Engineer: The target is an antibiotic biosynthesis monooxygenase from Pseudomonas. Its site spans a helix, a strand and nearby loops, and the binder is an antibody Fv.

Target: MNTYALEKVVLIHTRECFSWTCARLMQESVAQLENAIGCMRCQLETVEPRVGHWAIHCAWNSIDAMRASLEHVFQPAFDALIAQDALLSIQVCEANSAGAAHGVR

Starting Fv: VH: EVQLVESGGGLVQPGGSLRLSCAASGFTSDLDLMNWVRQAPGKGLEWVGQIIEIYQSTTTHYAESVKGRFTISRDDSKNSLYLQMNSLKTEDTAVYYCARRAFDPERTFYWGQGTTVTVSS VL: DIVMTQTPLSLSVTPGQPASISCKSSQSVVKEFGSTLLNWVLQKPGQSPQRLIYEVSMRDSGVPDRFSGSGSGTDFTLKISRVEAEDVGVYYCMQTLKGLTFGQGTKLEIK

Structure prediction before any mutation:
């Protein structure tokens, strides 16, 4: 059985004035994903903290695991940011290479 | 630039069904917040519901007056928002608008031109 | 649910005179960090709604400076310093903190 790694980078832009709240919510989401079934790795990178740019690098072993993460972890976290009017944009991108990704600089 | 065009309105009998569409153009984010708002003849604006989409995941919320009867959905391949209306009542007669709340710093609202739904015998 | 209550529901004004519309929310519409998500929307006859004011007092692009918003907490006011014929329509306050909720509308007419 070949194991597929679905690798995504979630690029997140938040309002600057919410940096502490956003950092806490994103760190909690990563911690939750690290314990989720089918999540092979998940790492938070603060791209530019003073302007609210974040990246979450994740890899899953199946589409169902990824969708579960989106529904049960990402959606509630981002709904909370939207309720606080802290979220400006989300973009989900393909990661570099399968199975070798580490934290992005 | 965002442009919203509603369609699918018409005359329907009580108890019937109708699906409204909202064609959206000019947005490319994996984050989107779309609303349906209606206005009965001679009445004020009434929120119907919203859909929040993050990548391939959605959350919907509805006004109590339509919960269980109306369903909001999205088809990314067609850049379209839908309002499926079932078990229609005469009080559902209204002009239906789709409205997008952008996530820019000003929280810009974009409104469509509306499509008319008439529920009567 | 947040209920938005407007007064008056109808207003008849002589051109050039001021107008004032009050909006009261059943709950605070203030975010944790001080942003107040209270908006004013105008629907001119036969048109789609259009937003005039966001964050209580910020005018959208192209909105004349005779429109001004004020208020805090649960109590808000829209003022038009000198009403013009093009200002006729129905004015709604709208909160965007939890879903969307509209006031009943205030119909502005020219005497």
């Amino acid at each position: 059985m070949n194991t597929y790694a679905l690798e995504k980078v979630v690029l997140i832009h938040t309002r600057e004035c919410f940096s502490w709240t956003c950092a806490r919510l994103m760190q909690e989401s990563v911690a939750q994903l690290e314990n989720a079934i089918g999540c092979m790795r998940c790492q938070l990178e603060t791209v530019e903290p003073r302007v609210g740019h974040w990246a979450i690098h994740c890899a899953w072993n199946s589409i169902d695991a990824m969708r579960a993460s989106l529904e049960h972890v990402f959606q509630p976290a981002f709904d909370a940011l939207i309720a606080q009017d802290a979220l400006l944009s989300i973009q989900v991108c393909e990661a570099n290479s399968a199975g070798a990704a580490h934290g992005v600089r | 630039e965002v442009q919203l065009v509603e369609s699918g309105g018409g005359l329907v009998q009580p108890g019937g069904s109708l699906r409204l569409s909202c064609a959206a153009s000019g947005f490319t984010s994996d984050l989107d917040l779309m609303n349906w708002v209606r206005q009965a003849p001679g009445k004020g604006l009434e929120w119907v519901g919203q859909i929040i989409e993050i990548y391939q995941s959605t959350t919907t919320h509805y006004a109590e007056s339509v919960k269980g009867r109306f369903t909001i959905s999205r088809d990314d391949s067609k850049n379209s928002l839908y309002l499926q209306m079932n078990s229609l009542k005469t009080e559902d007669t209204a002009v239906y608008y789709c409205a997008r709340r952008a996530f820019d710093p000003e929280r810009t609202f974009y409104w469509g031109q509306g499509t008319t739904v008439t529920v009567s015998s | 649910d947040i209920v938005m209550t407007q007064t008056p529901l109808s207003l008849s004004v002589t051109p050039g005179q001021p107008a004032s519309i009050s909006c009261k929310s059943s709950q605070s519409v203030v975010k944790e960090f001080g942003s107040t998500l209270l908006n004013w929307v105008l629907q001119k006859p036969g048109q789609s709604p259009q937003r005039l004011i966001y964050e209580v007092s910020m005018r959208d692009s192209g909105v004349p400076d005779r429109f001004s918003g004020s208020g805090s907490g649960t109590d808000f006011t829209l003022k038009i310093s000198r009403v013009e014929a093009e200002d006729v329509g129905v004015y709604y306050c709208m909160q965007t903190l939890k879903g969307l909720t509209f006031g009943q509308g205030t119909k502005l007419e020219i005497k």

Analyst: All structures and outcomes here come from a structure prediction model; none is an assay measurement. H: and L: mark the binder's heavy and light chains, and unprefixed residues are the target's. Numbering is sequential along each chain.

Engineer: What do H:F103I and H:R107P do together?

Analyst: In CDR-H3, H:Phe103 rests against Ile82 and Leu88, and H:Arg107 forms a salt bridge with Asp85. The pair is expected to reduce affinity sharply. No reliable pose emerges, so lost charge pairing or a stiffened loop are only possible causes.

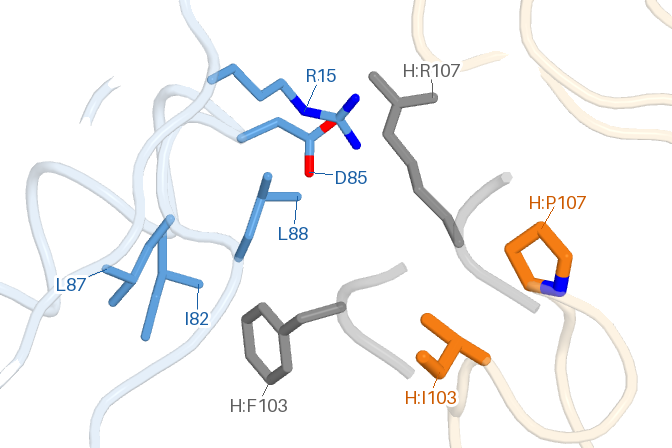
H:F103I and H:R107P overlaid on the earlier pose, with old side chains gray, new ones orange, and target residues including Ile82, Asp85 and Leu88 blue. The close-ups each come from a single predicted structure, whose polar contacts are dashed; the text follows the consensus of the predictions, so the two can differ.

Engineer: And H:S57R?

Analyst: H:Ser57, in CDR-H2, touches Leu70 and hydrogen-bonds to Gln75. A large reduction in affinity is expected. The complex is too uncertain to show why arginine fares poorly in this background.

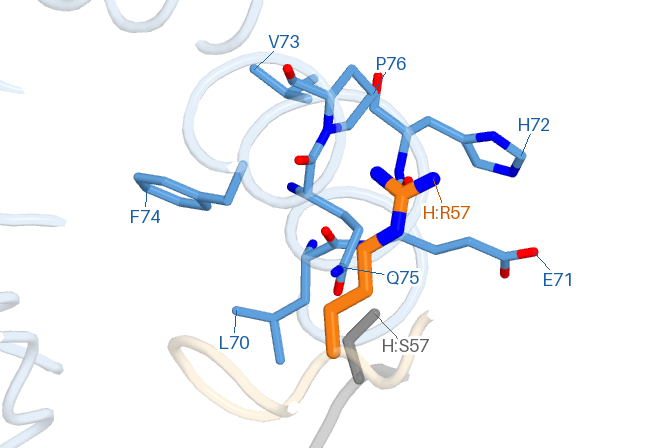
H:S57R overlaid on the earlier pose, near Leu70 and Gln75.

Engineer: What about L:K31T?

Analyst: L:Lys31, in CDR-L1, lies against Gln84 and Asp85. This mutation is expected to enhance affinity greatly, making the variant our incumbent, the best so far and the base for further mutations. Threonine keeps the Gln84 contact, the L:Glu32 backbone gains a hydrogen bond to Gln84, and L:Phe33 packs there too. The shorter side chain may let the loop settle closer.

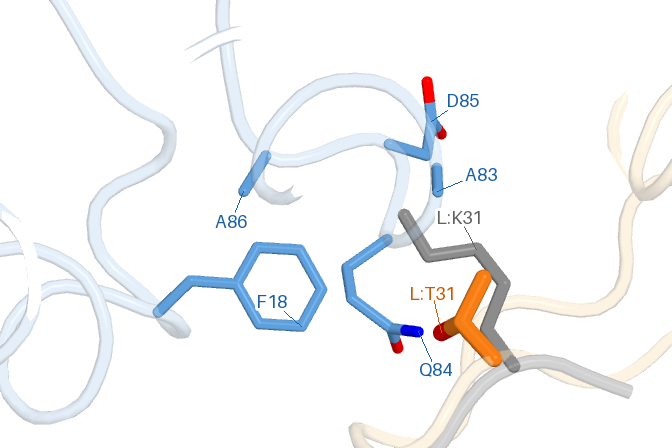
L:K31T beside Gln84 and Asp85.

Engineer: How about H:S57Y, H:R101N and H:F103Y?

Analyst: H:Ser57 meets Leu70 and Gln75, H:Arg101 pairs with Asp85, and H:Phe103 touches Ile82 and Leu88. Together they are expected to enhance affinity, and all three carry forward. H:Tyr57 spans Leu70, Glu71 and Gln75, H:Tyr103 meets Leu87 and Leu88, and H:Asn101 has no lasting contact. H:Leu31 and H:Ile54 also reach Ile82. Broader packing may outweigh the lost salt bridge, but no single mutation can be credited.

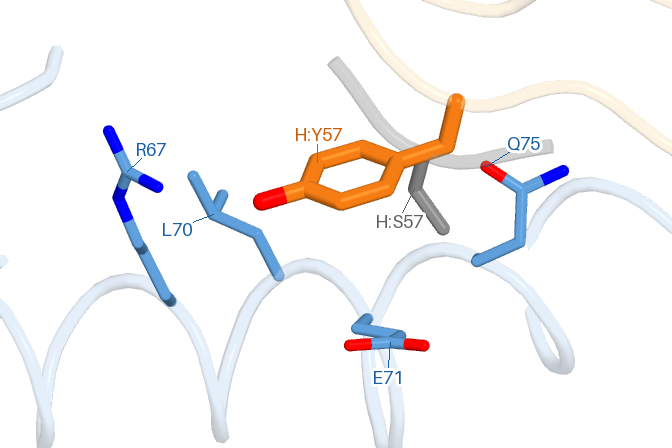
H:S57Y near Leu70, Glu71 and Gln75.

Engineer: What follows from H:Y57R with H:N101R?

Analyst: These replace the tyrosine lying along Leu70, Glu71 and Gln75, and the idle asparagine. Enhanced affinity is expected, and this becomes the incumbent. H:Arg57 only grazes Gln75, while H:Arg101 regains the Asp85 salt bridge and hydrogen-bonds to the Leu87 and Leu88 backbone. Those bonds plausibly drive the gain, though neither mutation is isolated.

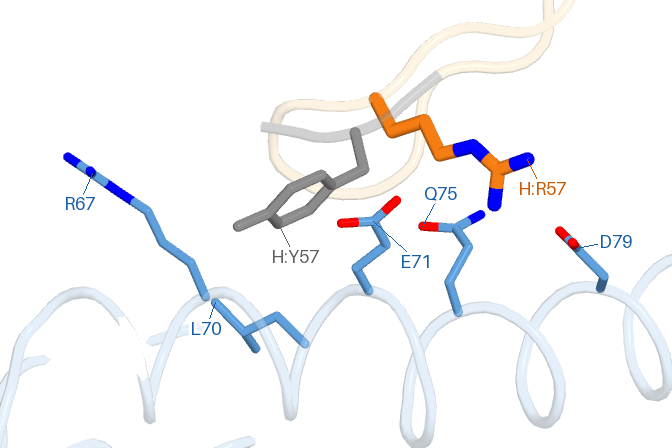
H:Y57R near Leu70, Glu71 and Gln75.

Engineer: Consider H:Y55L, H:Y103F and L:S35V.

Analyst: H:Tyr55 covers Leu70 and Val92, H:Tyr103 touches Ser89, and L:Ser35 hydrogen-bonds to Arg15. The set is expected to reduce affinity markedly. H:Leu55 meets Phe78, Ile90 and Val92, H:Phe103 meets Ile82 and Leu88, and L:Val35 meets Phe18. The new packing apparently cannot replace lost hydrogen bonds to Arg15 and the Ile90 backbone.

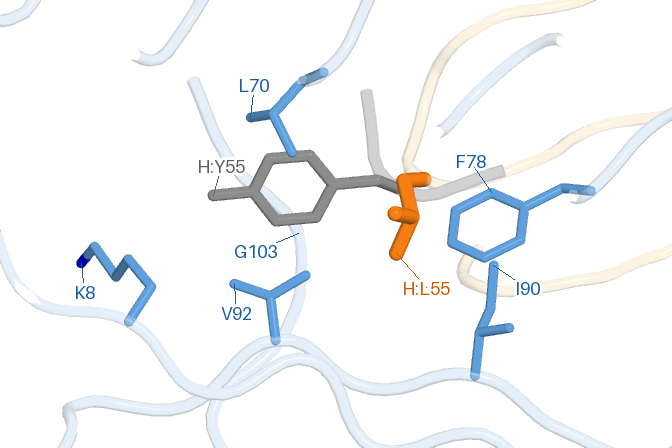
H:Y55L among Leu70, Phe78, Ile90 and Val92.

Engineer: And H:S29D?

Analyst: H:Ser29, in CDR-H1, hydrogen-bonds to the Ile90 backbone. Affinity is expected to stay about level, so the incumbent stands. Aspartate keeps a bond there and touches Ser89 and Ile90, while H:Asp30 loses its packing against Ile90, perhaps an even trade.

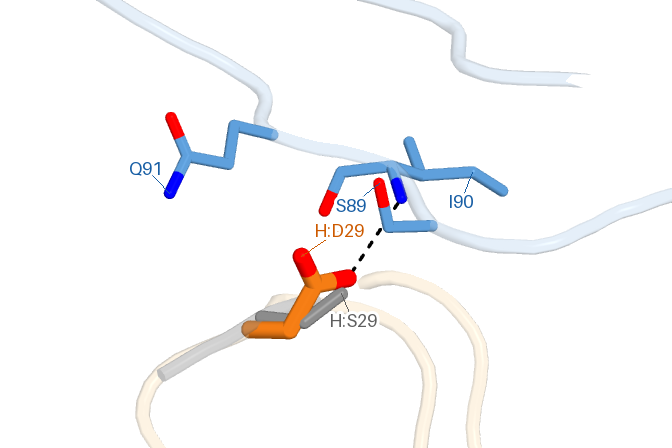
H:S29D beside Ser89, Ile90 and Gln91.

Engineer: What does L:L37W do?

Analyst: L:Leu37 sits against Asp85. Tryptophan is expected to reduce affinity severely. There is no dependable pose, but its bulky rings may crowd the area where Asp85 meets the CDR-H3 arginines.

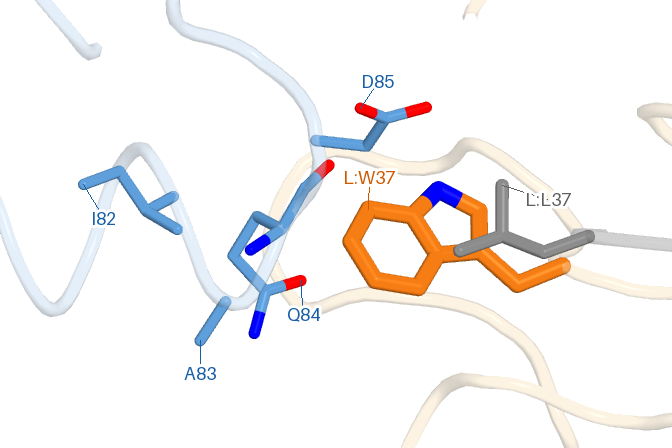
L:L37W near Gln84 and Asp85.

Engineer: How do H:R101K, H:P105E and H:R107N fare?

Analyst: Both arginines pair with Asp85, H:Arg107 also lies against Arg15 and Leu88, and H:Pro105 brushes Leu88. Much reduced affinity is expected. H:Lys101 keeps its salt bridge without arginine's backbone bonds, and neither H:Glu105 nor H:Asn107 holds a contact. Charge alone may be insufficient, since arginine can donate hydrogen bonds across a wider span.

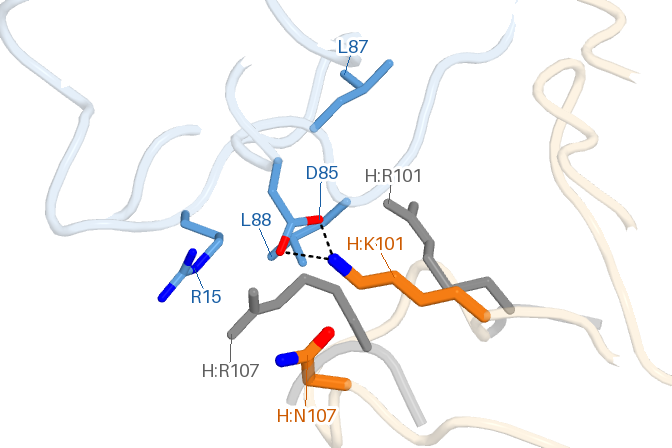
H:R107N and H:R101K near Arg15, Asp85, Leu87 and Leu88.

Engineer: What about H:R57K with H:Y103F?

Analyst: H:Arg57 skims Gln75, and H:Tyr103 contacts Ser89. The pair is expected to reduce affinity substantially. Lysine leans on Gln75, phenylalanine shifts to Ile82 and Leu88, and CDR-H1 loses its hydrogen bonds to Ile90. That loss accompanies both H:Y103F variants, suggesting that tyrosine helps position the neighbouring loop.

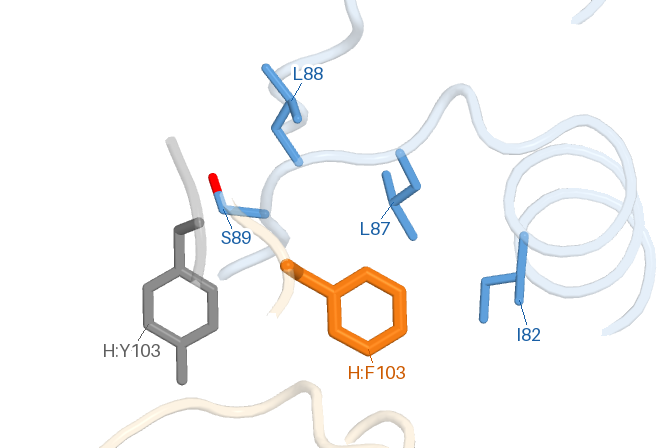
H:Y103F near Ile82, Leu88 and Ser89.

Engineer: And H:D30Y?

Analyst: H:Asp30 lies along Ile90 and Gln91, bonding to the backbone of Ile90 and Val92. Here the expectation is a steep reduction in affinity. Tyrosine retains the Ile90 packing and Val92 bond, but the binder's bonds to the Ile90, Leu87 and Leu88 backbone disappear. Its bulk probably disturbs the fit along the strand.

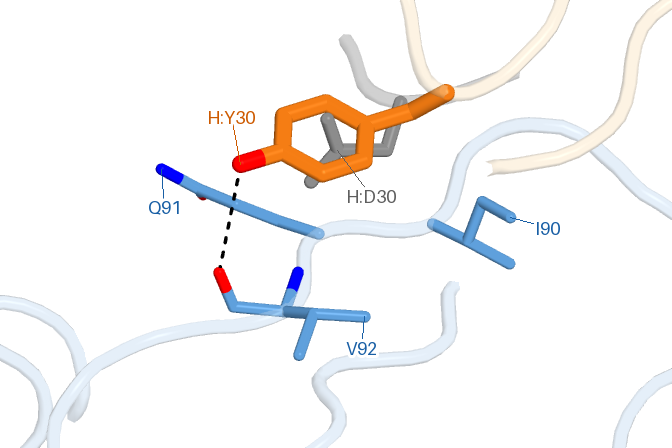
H:D30Y beside Ile90, Gln91 and Val92.

Engineer: Take H:S29L with H:R101W.

Analyst: H:Ser29 bonds to Ile90, and H:Arg101 ties together Asp85, Leu87 and Leu88. Replacing both is expected to reduce affinity greatly. No trustworthy pose results; losing polar anchors in two loops is a plausible cause.

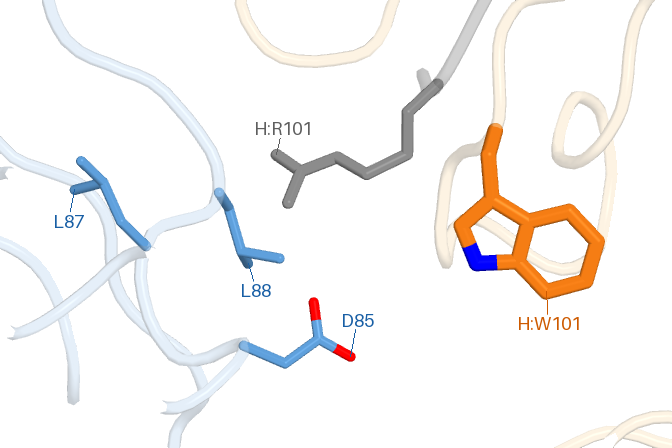
H:R101W overlaid on the earlier pose, near Asp85, Leu87 and Leu88.

Engineer: What of H:L31I, H:Y55F and H:R57K?

Analyst: H:Leu31 contacts Ile82, Leu87 and Ser89, H:Tyr55 contacts Leu70 and Val92, and H:Arg57 just reaches Gln75. A major reduction in affinity is expected. H:Phe55 adds Phe74, Phe78 and Ile90, and H:Lys57 rests on Gln75, but H:Ile31 keeps only Ile82 and H:Arg101 loses its Leu87 bond. The extra hydrophobic contact may come at the expense of the fit around Leu87.

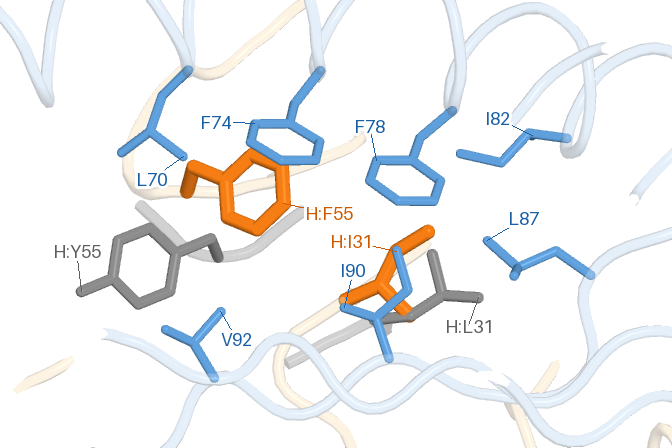
H:Y55F and H:L31I among Leu70, Phe78, Ile82 and Leu87.

Engineer: And H:D30S, H:I54F and L:F33L?

Analyst: H:Asp30 follows Ile90 through Val92, H:Ile54 touches Gln75, Phe78 and Ile82, and L:Phe33 touches Phe18, Thr21, Gln84 and Ala86. This variant is expected to reduce affinity heavily. H:Ser30 keeps the hydrogen bonds but loses Ile90 packing, H:Phe54 trades Gln75 and Ile82 for Leu70, Ile90 and Val92, and L:Leu33 loses Ala86. Altered shape may be responsible, but the contributions cannot be separated.

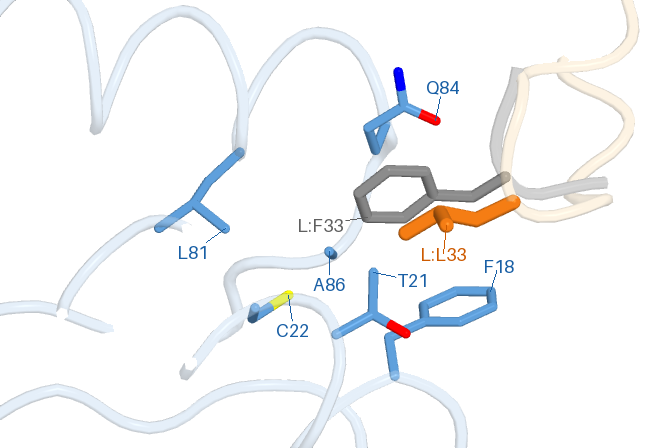
L:F33L near Phe18, Thr21, Gln84 and Ala86.

Engineer: How about H:Y55L with H:R107A?

Analyst: H:Tyr55 rests on Leu70 and Val92, while H:Arg107 engages Arg15, Asp85 and Leu88. Strongly reduced affinity is expected, with no well-defined complex. Alanine cannot form the salt bridge, which may contribute.

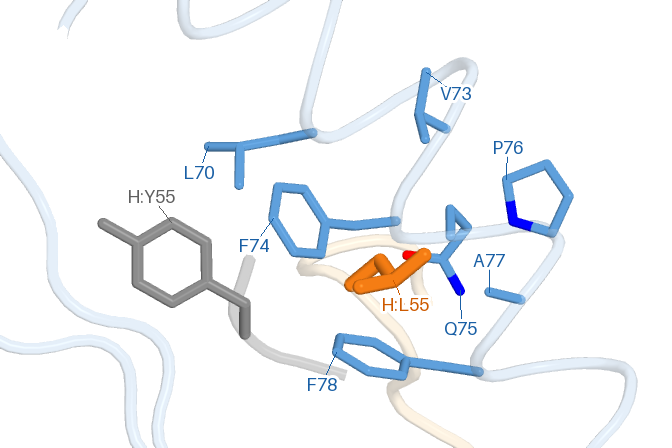
H:Y55L overlaid on the earlier pose, near Leu70, Phe74 and Phe78.

Engineer: What does L:L37Y do?

Analyst: It replaces the leucine against Asp85 and is expected to reduce affinity drastically. As with tryptophan, the placement is uncertain, which suggests too little room for an aromatic ring.

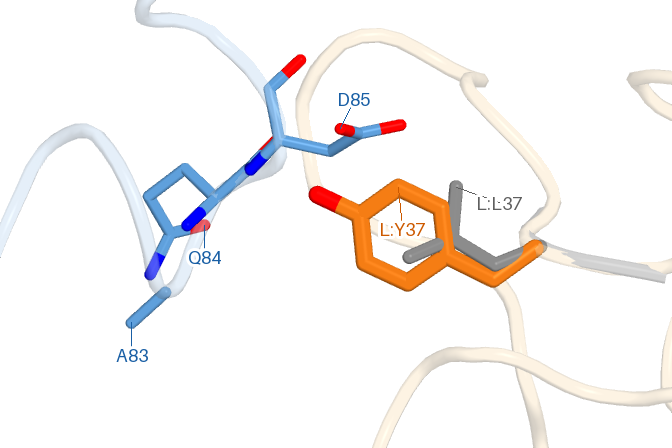
L:L37Y near Ala83, Gln84 and Asp85.

Engineer: And L:S35F?

Analyst: L:Ser35 hydrogen-bonds to Arg15. The mutation is expected to reduce affinity by a wide margin. Phenylalanine presses against Arg15, Asp85 and Ala86 without that bond, and CDR-H1 loses its Ile90 bonds, so the ring may tilt the whole Fv.

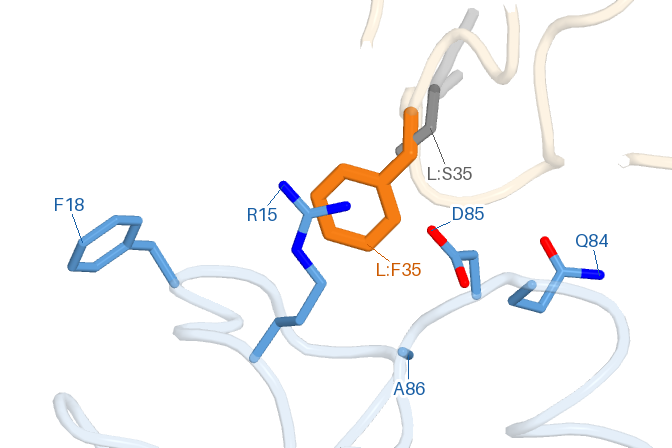
L:S35F near Arg15, Asp85 and Ala86.

Engineer: Which design is best overall?

Analyst: The incumbent, which differs from the start by L:K31T, H:S57R and H:F103Y. Together these are expected to enhance affinity greatly. H:S57R alone fares badly in the starting design, a dependence on background that the contacts do not explain.

Final Fv: VH: EVQLVESGGGLVQPGGSLRLSCAASGFTSDLDLMNWVRQAPGKGLEWVGQIIEIYQRTTTHYAESVKGRFTISRDDSKNSLYLQMNSLKTEDTAVYYCARRAYDPERTFYWGQGTTVTVSS VL: DIVMTQTPLSLSVTPGQPASISCKSSQSVVTEFGSTLLNWVLQKPGQSPQRLIYEVSMRDSGVPDRFSGSGSGTDFTLKISRVEAEDVGVYYCMQTLKGLTFGQGTKLEIK

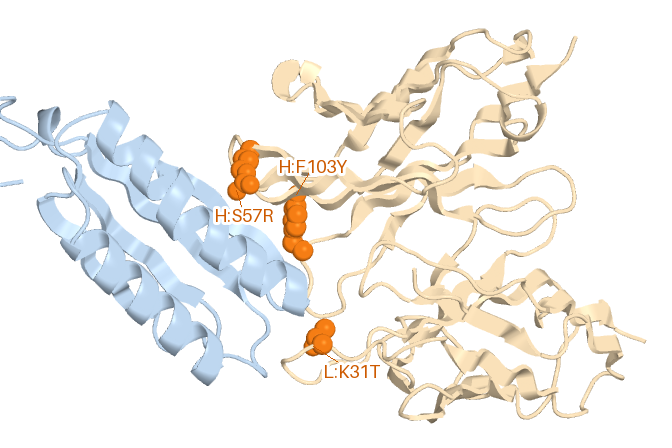
The final complex, with the target pale blue, the binder pale orange and side chains that differ from the start as orange spheres.

Engineer: So what does this target want from a binder?

Analyst: The predictions favor arginines at H:101 and H:107 around Asp85, and small polar residues at H:29 and H:30 bonding to the backbone of Ile90 and Val92. They favor aliphatic H:Leu31, H:Ile52 and H:Ile54 around Ile82, with aromatic H:Tyr55 on Leu70 and Val92, H:Tyr103 on Ser89 and L:Phe33 on Phe18, though none of these is varied alone. Elsewhere in CDR-L1 they prefer compact side chains: L:Thr31 by Gln84, L:Ser35 by Arg15 and L:Leu37 by Asp85. They disfavor aromatic rings at H:30, L:35 and L:37, and extra hydrophobic packing that costs hydrogen bonds to the target's backbone.